# Designing a nanobody against XRCC2

Target, XRCC2 from Nymphalidae: MASIKCKMESGIQLLARLSKKTGIERFYPIIFESGPKLGDFIEIYGEGSTTCLLGDLICECLIPNDLNGPEASIIVFNTDGKLTLDYLINLSKIKLSKRLKNSTNKPCHDSKVINSLLNLMLKNLFILDIYNTTQFYTSIQNLEFFLTKYSNVSLCIFDTLTAFYWDEQNLQKATKMDSYVKKLLRIVQKIVKDFKITVLYSRPEYFSTSKESIENLEPCYENSESEQINYRIQIVYNEKDVNLVNVRTYNKQFQKKFHIFNDEIVWL

Starting nanobody, numbered sequentially rather than by an antibody scheme: DVQLVESGGGLVQPGGSLRLSCAASESLSKFNLMAWYRQGPGEQRELVAVILRRGLTIYADSVKGRFTISRDNAKNMVYLLMSNLRPEDTAVYYCNRGDDDPWGQGTQVTVSS

Predicted complex (target, then binder):
Amino acid sequence: MASIKCKMESGIQLLARLSKKTGIERFYPIIFESGPKLGDFIEIYGEGSTTCLLGDLICECLIPNDLNGPEASIIVFNTDGKLTLDYLINLSKIKLSKRLKNSTNKPCHDSKVINSLLNLMLKNLFILDIYNTTQFYTSIQNLEFFLTKYSNVSLCIFDTLTAFYWDEQNLQKATKMDSYVKKLLRIVQKIVKDFKITVLYSRPEYFSTSKESIENLEPCYENSESEQINYRIQIVYNEKDVNLVNVRTYNKQFQKKFHIFNDEIVWL
Amino acid sequence: DVQLVESGGGLVQPGGSLRLSCAASESLSKFNLMAWYRQGPGEQRELVAVILRRGLTIYADSVKGRFTISRDNAKNMVYLLMSNLRPEDTAVYYCNRGDDDPWGQGTQVTVSS
Repeated sequence: MASIKCKMESGIQLLARLSKKTGIERFYPIIFESGPKLGDFIEIYGEGSTTCLLGDLICECLIPNDLNGPEASIIVFNTDGKLTLDYLINLSKIKLSKRLKNSTNKPCHDSKVINSLLNLMLKNLFILDIYNTTQFYTSIQNLEFFLTKYSNVSLCIFDTLTAFYWDEQNLQKATKMDSYVKKLLRIVQKIVKDFKITVLYSRPEYFSTSKESIENLEPCYENSESEQINYRIQIVYNEKDVNLVNVRTYNKQFQKKFHIFNDEIVWL
Repeated sequence: DVQLVESGGGLVQPGGSLRLSCAASESLSKFNLMAWYRQGPGEQRELVAVILRRGLTIYADSVKGRFTISRDNAKNMVYLLMSNLRPEDTAVYYCNRGDDDPWGQGTQVTVSS
């Protein structure tokens, strides 16, 4: 009997495939221009903290539609503990106050309005605090169920993807960090492939590579296939000059300048 | 200079209904939010309801389920439909764009038997 070769999927995978997702295209044009698309993979890395950029990206994704934001739902795997709820709440309040200005540019400072809108943002934010390797892999193994339960999630964030790398070096043969990241990306990509979500992860600058030029950076791709990345974002801190973000996509590379003021990013 | 004129107040019995109107001198599409406030005798002014440009509404806890804010962009009007009125809803009601705008005269709502 000739068998029809088709992709087997669970009822959970079917529900995820049929679910509508809020697009986040154009939510952050200074970095992503007209993107990112649902299904894109985004890498953020640097020798310093990525927390300010990640916080800004999270809050901008959560901004309500009535204030011209995406009103997207986000899951955050918080492995390094720097993305605190208090930090995100404070940043969100600042963004809401600025967005509530009338045509006369008078800001709204009414705390009931701000807090009501903040509550709408927080309903769309899910943070998983992860403290050890066992919790990390258990959470990854359960990611399919999380995405099914929160079927409107548009963005999944790992901050960081590499938090437990050194713990694992003691238990198996030495692995380069980029190979470790590729292994985890393959696992994550397999789990999320049917959910059409954007995935963003952070990592440190690769230590074992030389300090050579960026000409040796791994490529970006237009489509997300196994281990392929659509955006690579490098954060460069400079104590004597402006800070930089280097962005690479499948067909171009560009640089943006910024300062940090009161833990907020100010683009130049 | 935007002028906002409140109307529609009056005397009503407990459990009654009343619709307040706010006429704006400029297009409502220019404003990110419109709000109703009220001030009772000897009380500070408090927020009652907010409507944002795309129609999201926010209500004070004391009026949730009883009051409805709405807007009619064609008529350049914001409304507050008040149902199941209580004596504690007695106040002067003001519409405003939020923050620091000058207050108008408002419209008196009195709920008593």

All structures and binding outcomes here are computed predictions, not measurements.

## Across the CDR loops

Trial 1. Binder I58 in CDR2 rests against target S116 and L117, while G98 in CDR3 grazes target N102. What is the verdict on I58P with G98D: tighter, looser or the same binding?

Result: Looser, by prediction, and the edits are dropped. The variant has no reliable pose, so contacts cannot explain why. Proline may distort the strand, or aspartate may fit poorly in place of glycine.

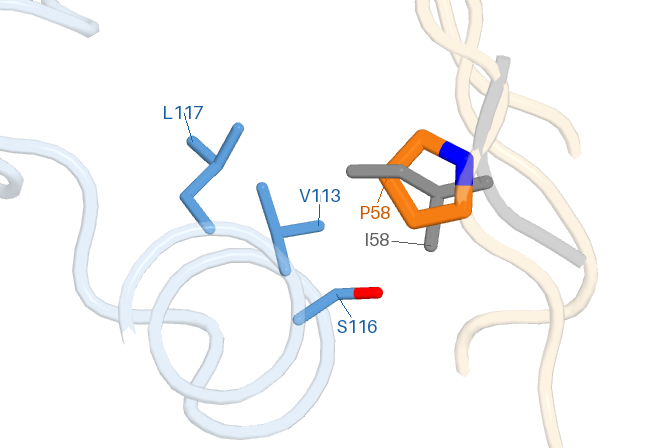
I58P near target V113, S116 and L117, with the old side chain gray, the new one orange and target residues blue. Throughout, dashed lines are the polar contacts of just the one model drawn; the text goes by what most predictions agree on, which may be fewer bonds.

Trial 2. Binder N32 in CDR1 hydrogen-bonds to the backbone of target K101, and D99 in CDR3 brushes target H109 and D110. What would you expect N32H with D99E to do to binding, if anything?

Result: Probably nothing, as modelled, so the parent sequence stays. H32 keeps the K101 bond, and its backbone bonds to target N102. E99 puts negative charge near target D110, possibly offsetting any gain.

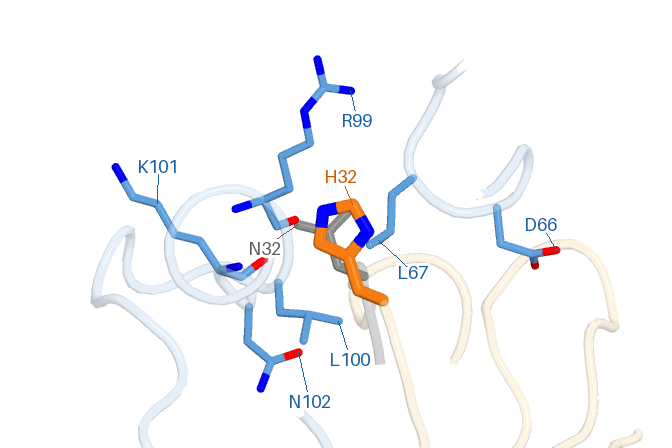
N32H near target D66, L67 and R99 through N102.

Trial 3. Binder D100 in CDR3 only just reaches target K106. Is binding lost with D100N?

Result: No, predicted binding is preserved, and the parent sequence stays. N100 meets K106 just as lightly, suggesting that this charge matters little here.

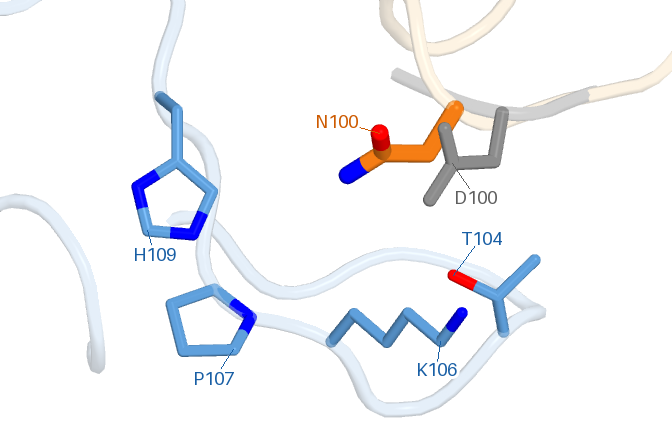
D100N near target T104, K106, P107 and H109.

## CDR2 and neighbouring loops

Trial 4. The backbone of binder G55 hydrogen-bonds to target D66. Claim: the G55Q variant and the parent sequence bind about equally. True or false?

Result: False; the variant is predicted to bind worse and is dropped. Its placement is uncertain, but the CDR2 turn may need a backbone shape that glycine adopts most easily.

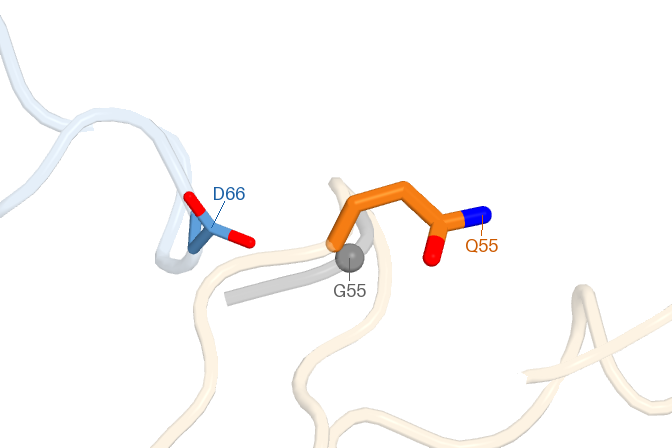
G55Q beside target D66.

Trial 5. Binder L33 in CDR1 touches target L100, and R54 in CDR2 hydrogen-bonds with target N65, D66 and N68. Do L33F and R54K make binding tighter, looser or the same?

Result: Tighter, by prediction, and both edits enter the parent sequence. F33 keeps L100, reaches target C108 and V113, and bonds through its backbone to target N102. K54 gives up the N65 bond, while binder L52 gains target L67. The aromatic ring plausibly fills a hydrophobic patch better, though neither edit is tested alone.

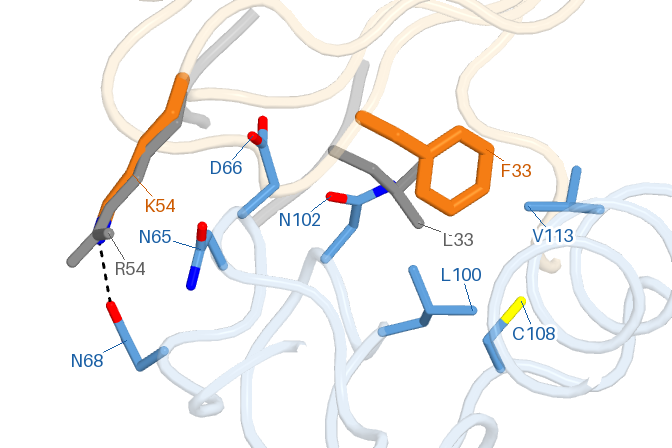
R54K and L33F with target N65, D66, N68, L100, N102, C108 and V113.

Trial 6. Binder G55 bonds through its backbone to target D66, and binder D99 skims target H109. How would you expect G55R with D99P to affect binding?

Result: They probably weaken it greatly, as modelled, and both are dropped. No dependable pose emerges. Arginine might seem suited to acidic D66, but losing glycine may again strain the turn, and proline may also distort CDR3.

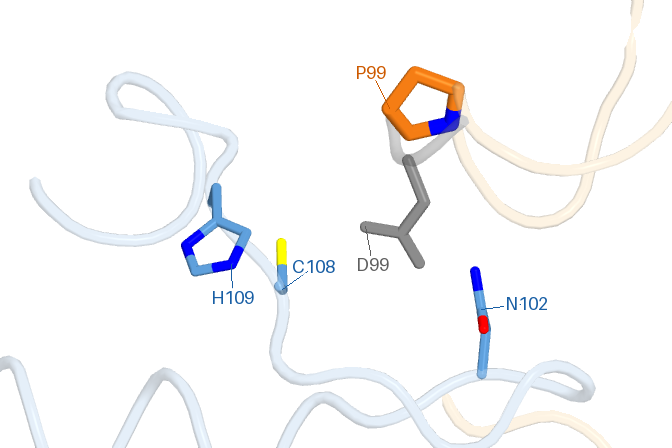
D99P near target N102, C108 and H109.

Trial 7. Binder L52 lies against target D66, L67 and L117. Is binding lost with L52F?

Result: No, predicted binding is gained, and F52 joins the parent sequence. It keeps D66 and L117 and trades L67 for target L100 and V113, which binder F33 also touches. The larger ring likely covers this nonpolar surface more fully.

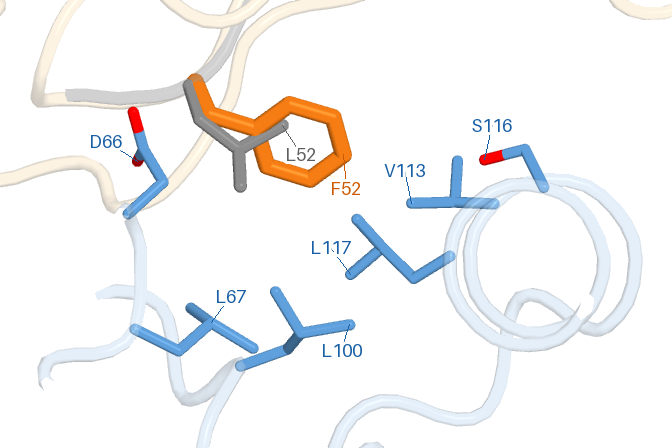
L52F among target D66, L67, L100, V113, S116 and L117.

Trial 8. Binder V50 grazes target V113 and S116, binder R97 hydrogen-bonds with target N102 and S103, and binder D99 touches target H109 and bonds to the D110 backbone. Claim: a variant with V50I, R97A and D99L binds about as well as the parent sequence. True or false?

Result: False; its computed binding is far worse, and the edits are dropped. I50 meets V113 and L99 meets N102, but A97 makes no lasting contact. Binder N32 loses its bond to target N102, and binder F52 loses target L100 and V113. Removing CDR3's polar contacts may unsettle neighbouring loops, though no single edit can be blamed.

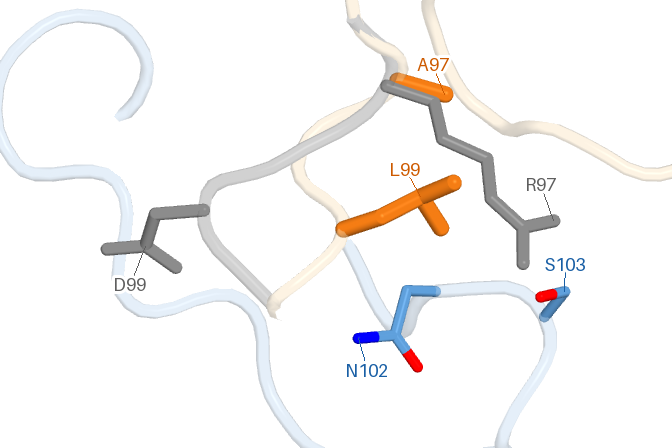
D99L and R97A near target N102 and S103, with the old binder laid onto the new pose.

## Around CDR1

Trial 9. Binder N32 bonds to the backbone of target R99 and K101, touches L100, and uses its own backbone to bond to N102. Binder L56 leans on target D66 and makes a backbone bond to it. What is the verdict on N32K with L56R: tighter, looser or the same?

Result: Looser, as modelled, so the parent sequence stays. K32 retains only R99 and L100. R56 touches target L120 and forms salt bridges with target D66 and E71, but it and binder R53 lose their backbone bonds to D66. Binder F52 also leaves target L100 and V113. The new charge pairs apparently cannot repay the lost fit.

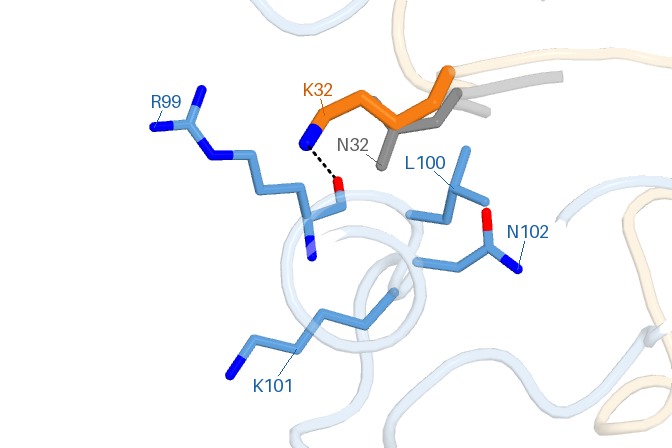
N32K beside target R99 through N102.

Trial 10. Binder F31 lightly contacts target N102 and S103, while binder F33 sits against target L100, N102, C108 and V113. What would you expect F31D with F33S to do to binding?

Result: Probably weaken it, by prediction, and both edits are dropped. The pose shifts, with D31 engaging target N105 and S33 merely brushing target K106 and C108. Binder N32 loses target R99, L100 and K101. New contacts elsewhere seem a poor substitute for aromatic packing.

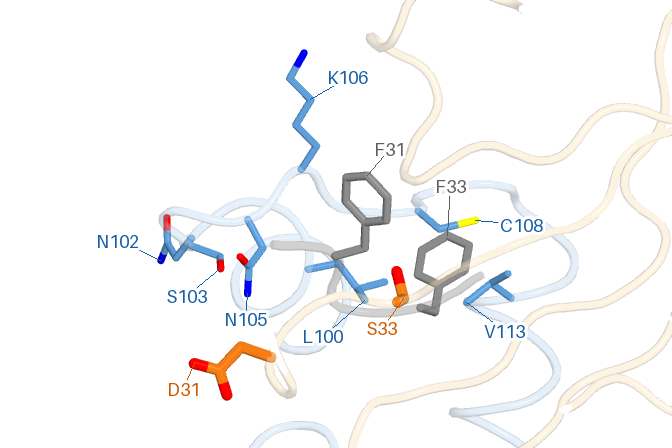
F33S and F31D with target L100, N102, S103, N105, K106, C108 and V113.

Trial 11. Binder N32 hydrogen-bonds with target R99, K101 and N102 and touches L100. Is binding lost with N32L?

Result: Yes, predicted binding declines, and N32 stays. L32 touches target L67 instead, and the pose moves. Binder I58 gains target V113, but binder F33 loses it, and framework Y37 loses target D110. Leucine's side chain cannot hydrogen-bond, which may let this particular design slip.

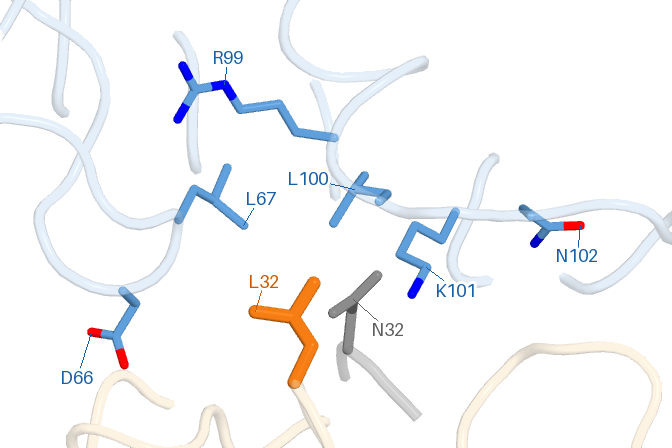
N32L near target D66, L67 and R99 through N102.

## CDR3 and the wider interface

Trial 12. Binder I58 touches target S116 and L117, binder D99 contacts target H109 and D110, and binder D101 has no consistent partner. Claim: a variant with I58L, D99E and D101F binds about as well as the parent sequence. True or false?

Result: False; it is predicted to bind better and becomes the parent sequence. L58 keeps the same partners. E99 forms a salt bridge with target K112 and a backbone bond to D110, despite the nearby like charge. F101 settles against target N102 and T104, and binder D100 bonds to the backbone of target H109. The broader CDR3 contact plausibly helps, but the edits' shares cannot be separated.

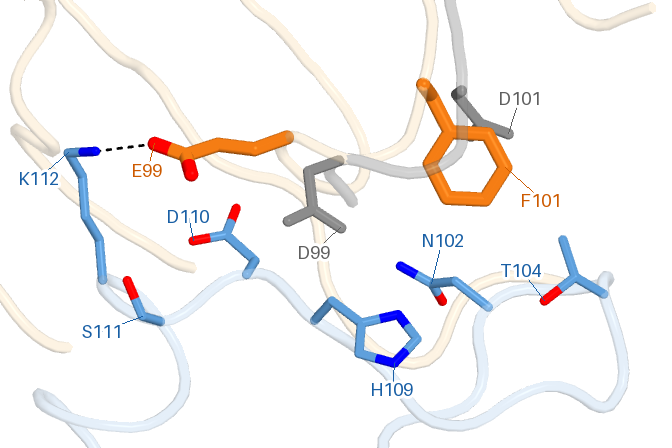
D99E and D101F with target N102, T104 and H109 through K112.

Trial 13. Binder N32 still contacts target R99 through N102. In this parent sequence, does N32L give tighter, looser or the same binding?

Result: About the same, as computed, and N32 stays. L32 touches target L67 and L100 and keeps the backbone bond to N102, although binder F33 loses target C108 and binder F52 loses target L100 and V113. The added CDR3 contacts may steady the complex enough to tolerate an edit that is costly in trial 11.

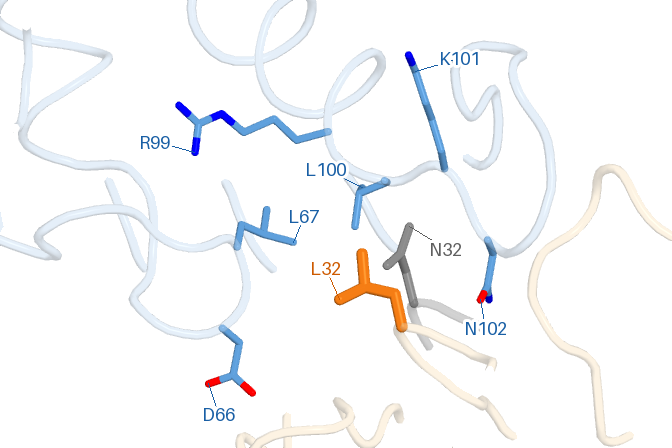
N32L among target D66, L67 and R99 through N102.

Trial 14. Binder G98 grazes target D110, while binder E99 contacts D110 and pairs with target K112. What effect on binding, if any, would you expect from G98T with E99F?

Result: Probably a large loss, by prediction, and both edits are dropped. With no trustworthy pose, the cause is unclear. Phenylalanine cannot form the salt bridge, and threonine may restrict the loop.

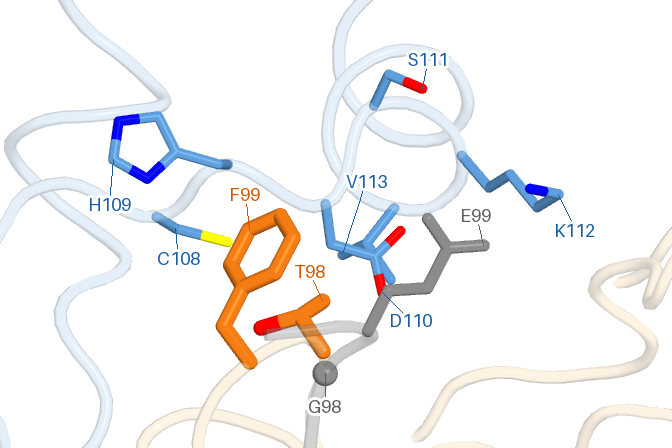
E99F and G98T near target C108 through V113, with the variant laid onto the earlier design's pose.

Trial 15. Binder F33 contacts target L100, N102, C108 and V113, binder L56 meets target D66 and L120, and binder E99 engages target D110 and K112. Is binding lost with F33G, L56F and E99H?

Result: Yes, predicted binding declines sharply, and the parent sequence stays. The variant cannot be placed reliably. Losing the ring at 33, adding bulk at 56 and removing the acid at 99 could each contribute.

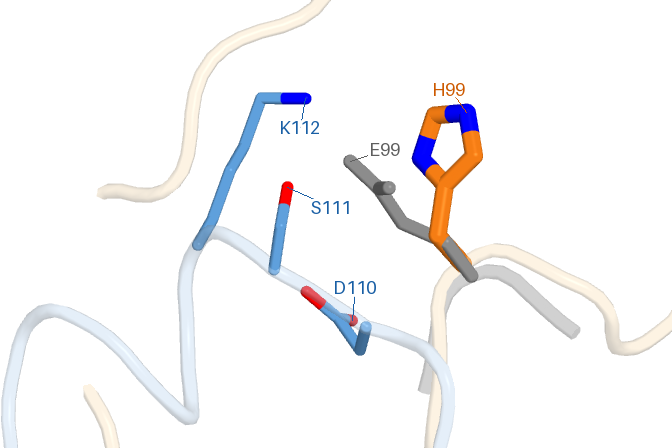
E99H near target D110, S111 and K112, with the variant laid onto the earlier design's pose.

## The whole interface

The best design carries L33F, L52F, R54K, I58L, D99E and D101F. It has a confidently modelled interface and is predicted to bind far better than the starting nanobody.

Final sequence: DVQLVESGGGLVQPGGSLRLSCAASESLSKFNFMAWYRQGPGEQRELVAVIFRKGLTLYADSVKGRFTISRDNAKNMVYLLMSNLRPEDTAVYYCNRGEDFPWGQGTQVTVSS

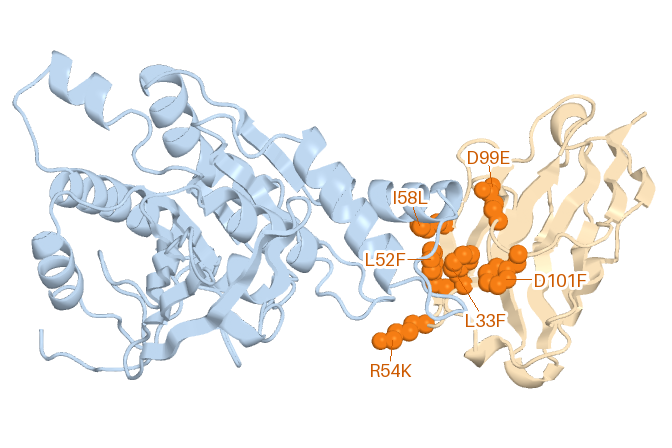
The final complex, with the target pale blue, the binder pale orange and side chains that differ from the start as orange spheres.

The predictions favor aromatic side chains at binder 33 and 52, covering the nonpolar patch of target L100, C108, V113 and L117. Of the retained edits, only L52F shows its benefit in isolation. Nearby, they favor glycine at binder 55, in a turn whose backbone bonds to target D66, and aliphatic residues at binder 56 and 58 against the helix bearing target S116, L117 and L120.

At binder 32, asparagine is the safer choice for bonding to the target backbone, though tolerance for other residues depends on context. In CDR3, the favored combination keeps R97 by target N102, an acid at 99 near target K112, and phenylalanine at 101 against target N102 and T104.

The predictions argue against replacing binder G55. Less directly, since the edits come in groups, they also disfavor replacing G98, shrinking F33, removing the acid at 99, putting proline at 58 or 99, and gaining salt bridges at the expense of backbone bonds and hydrophobic packing.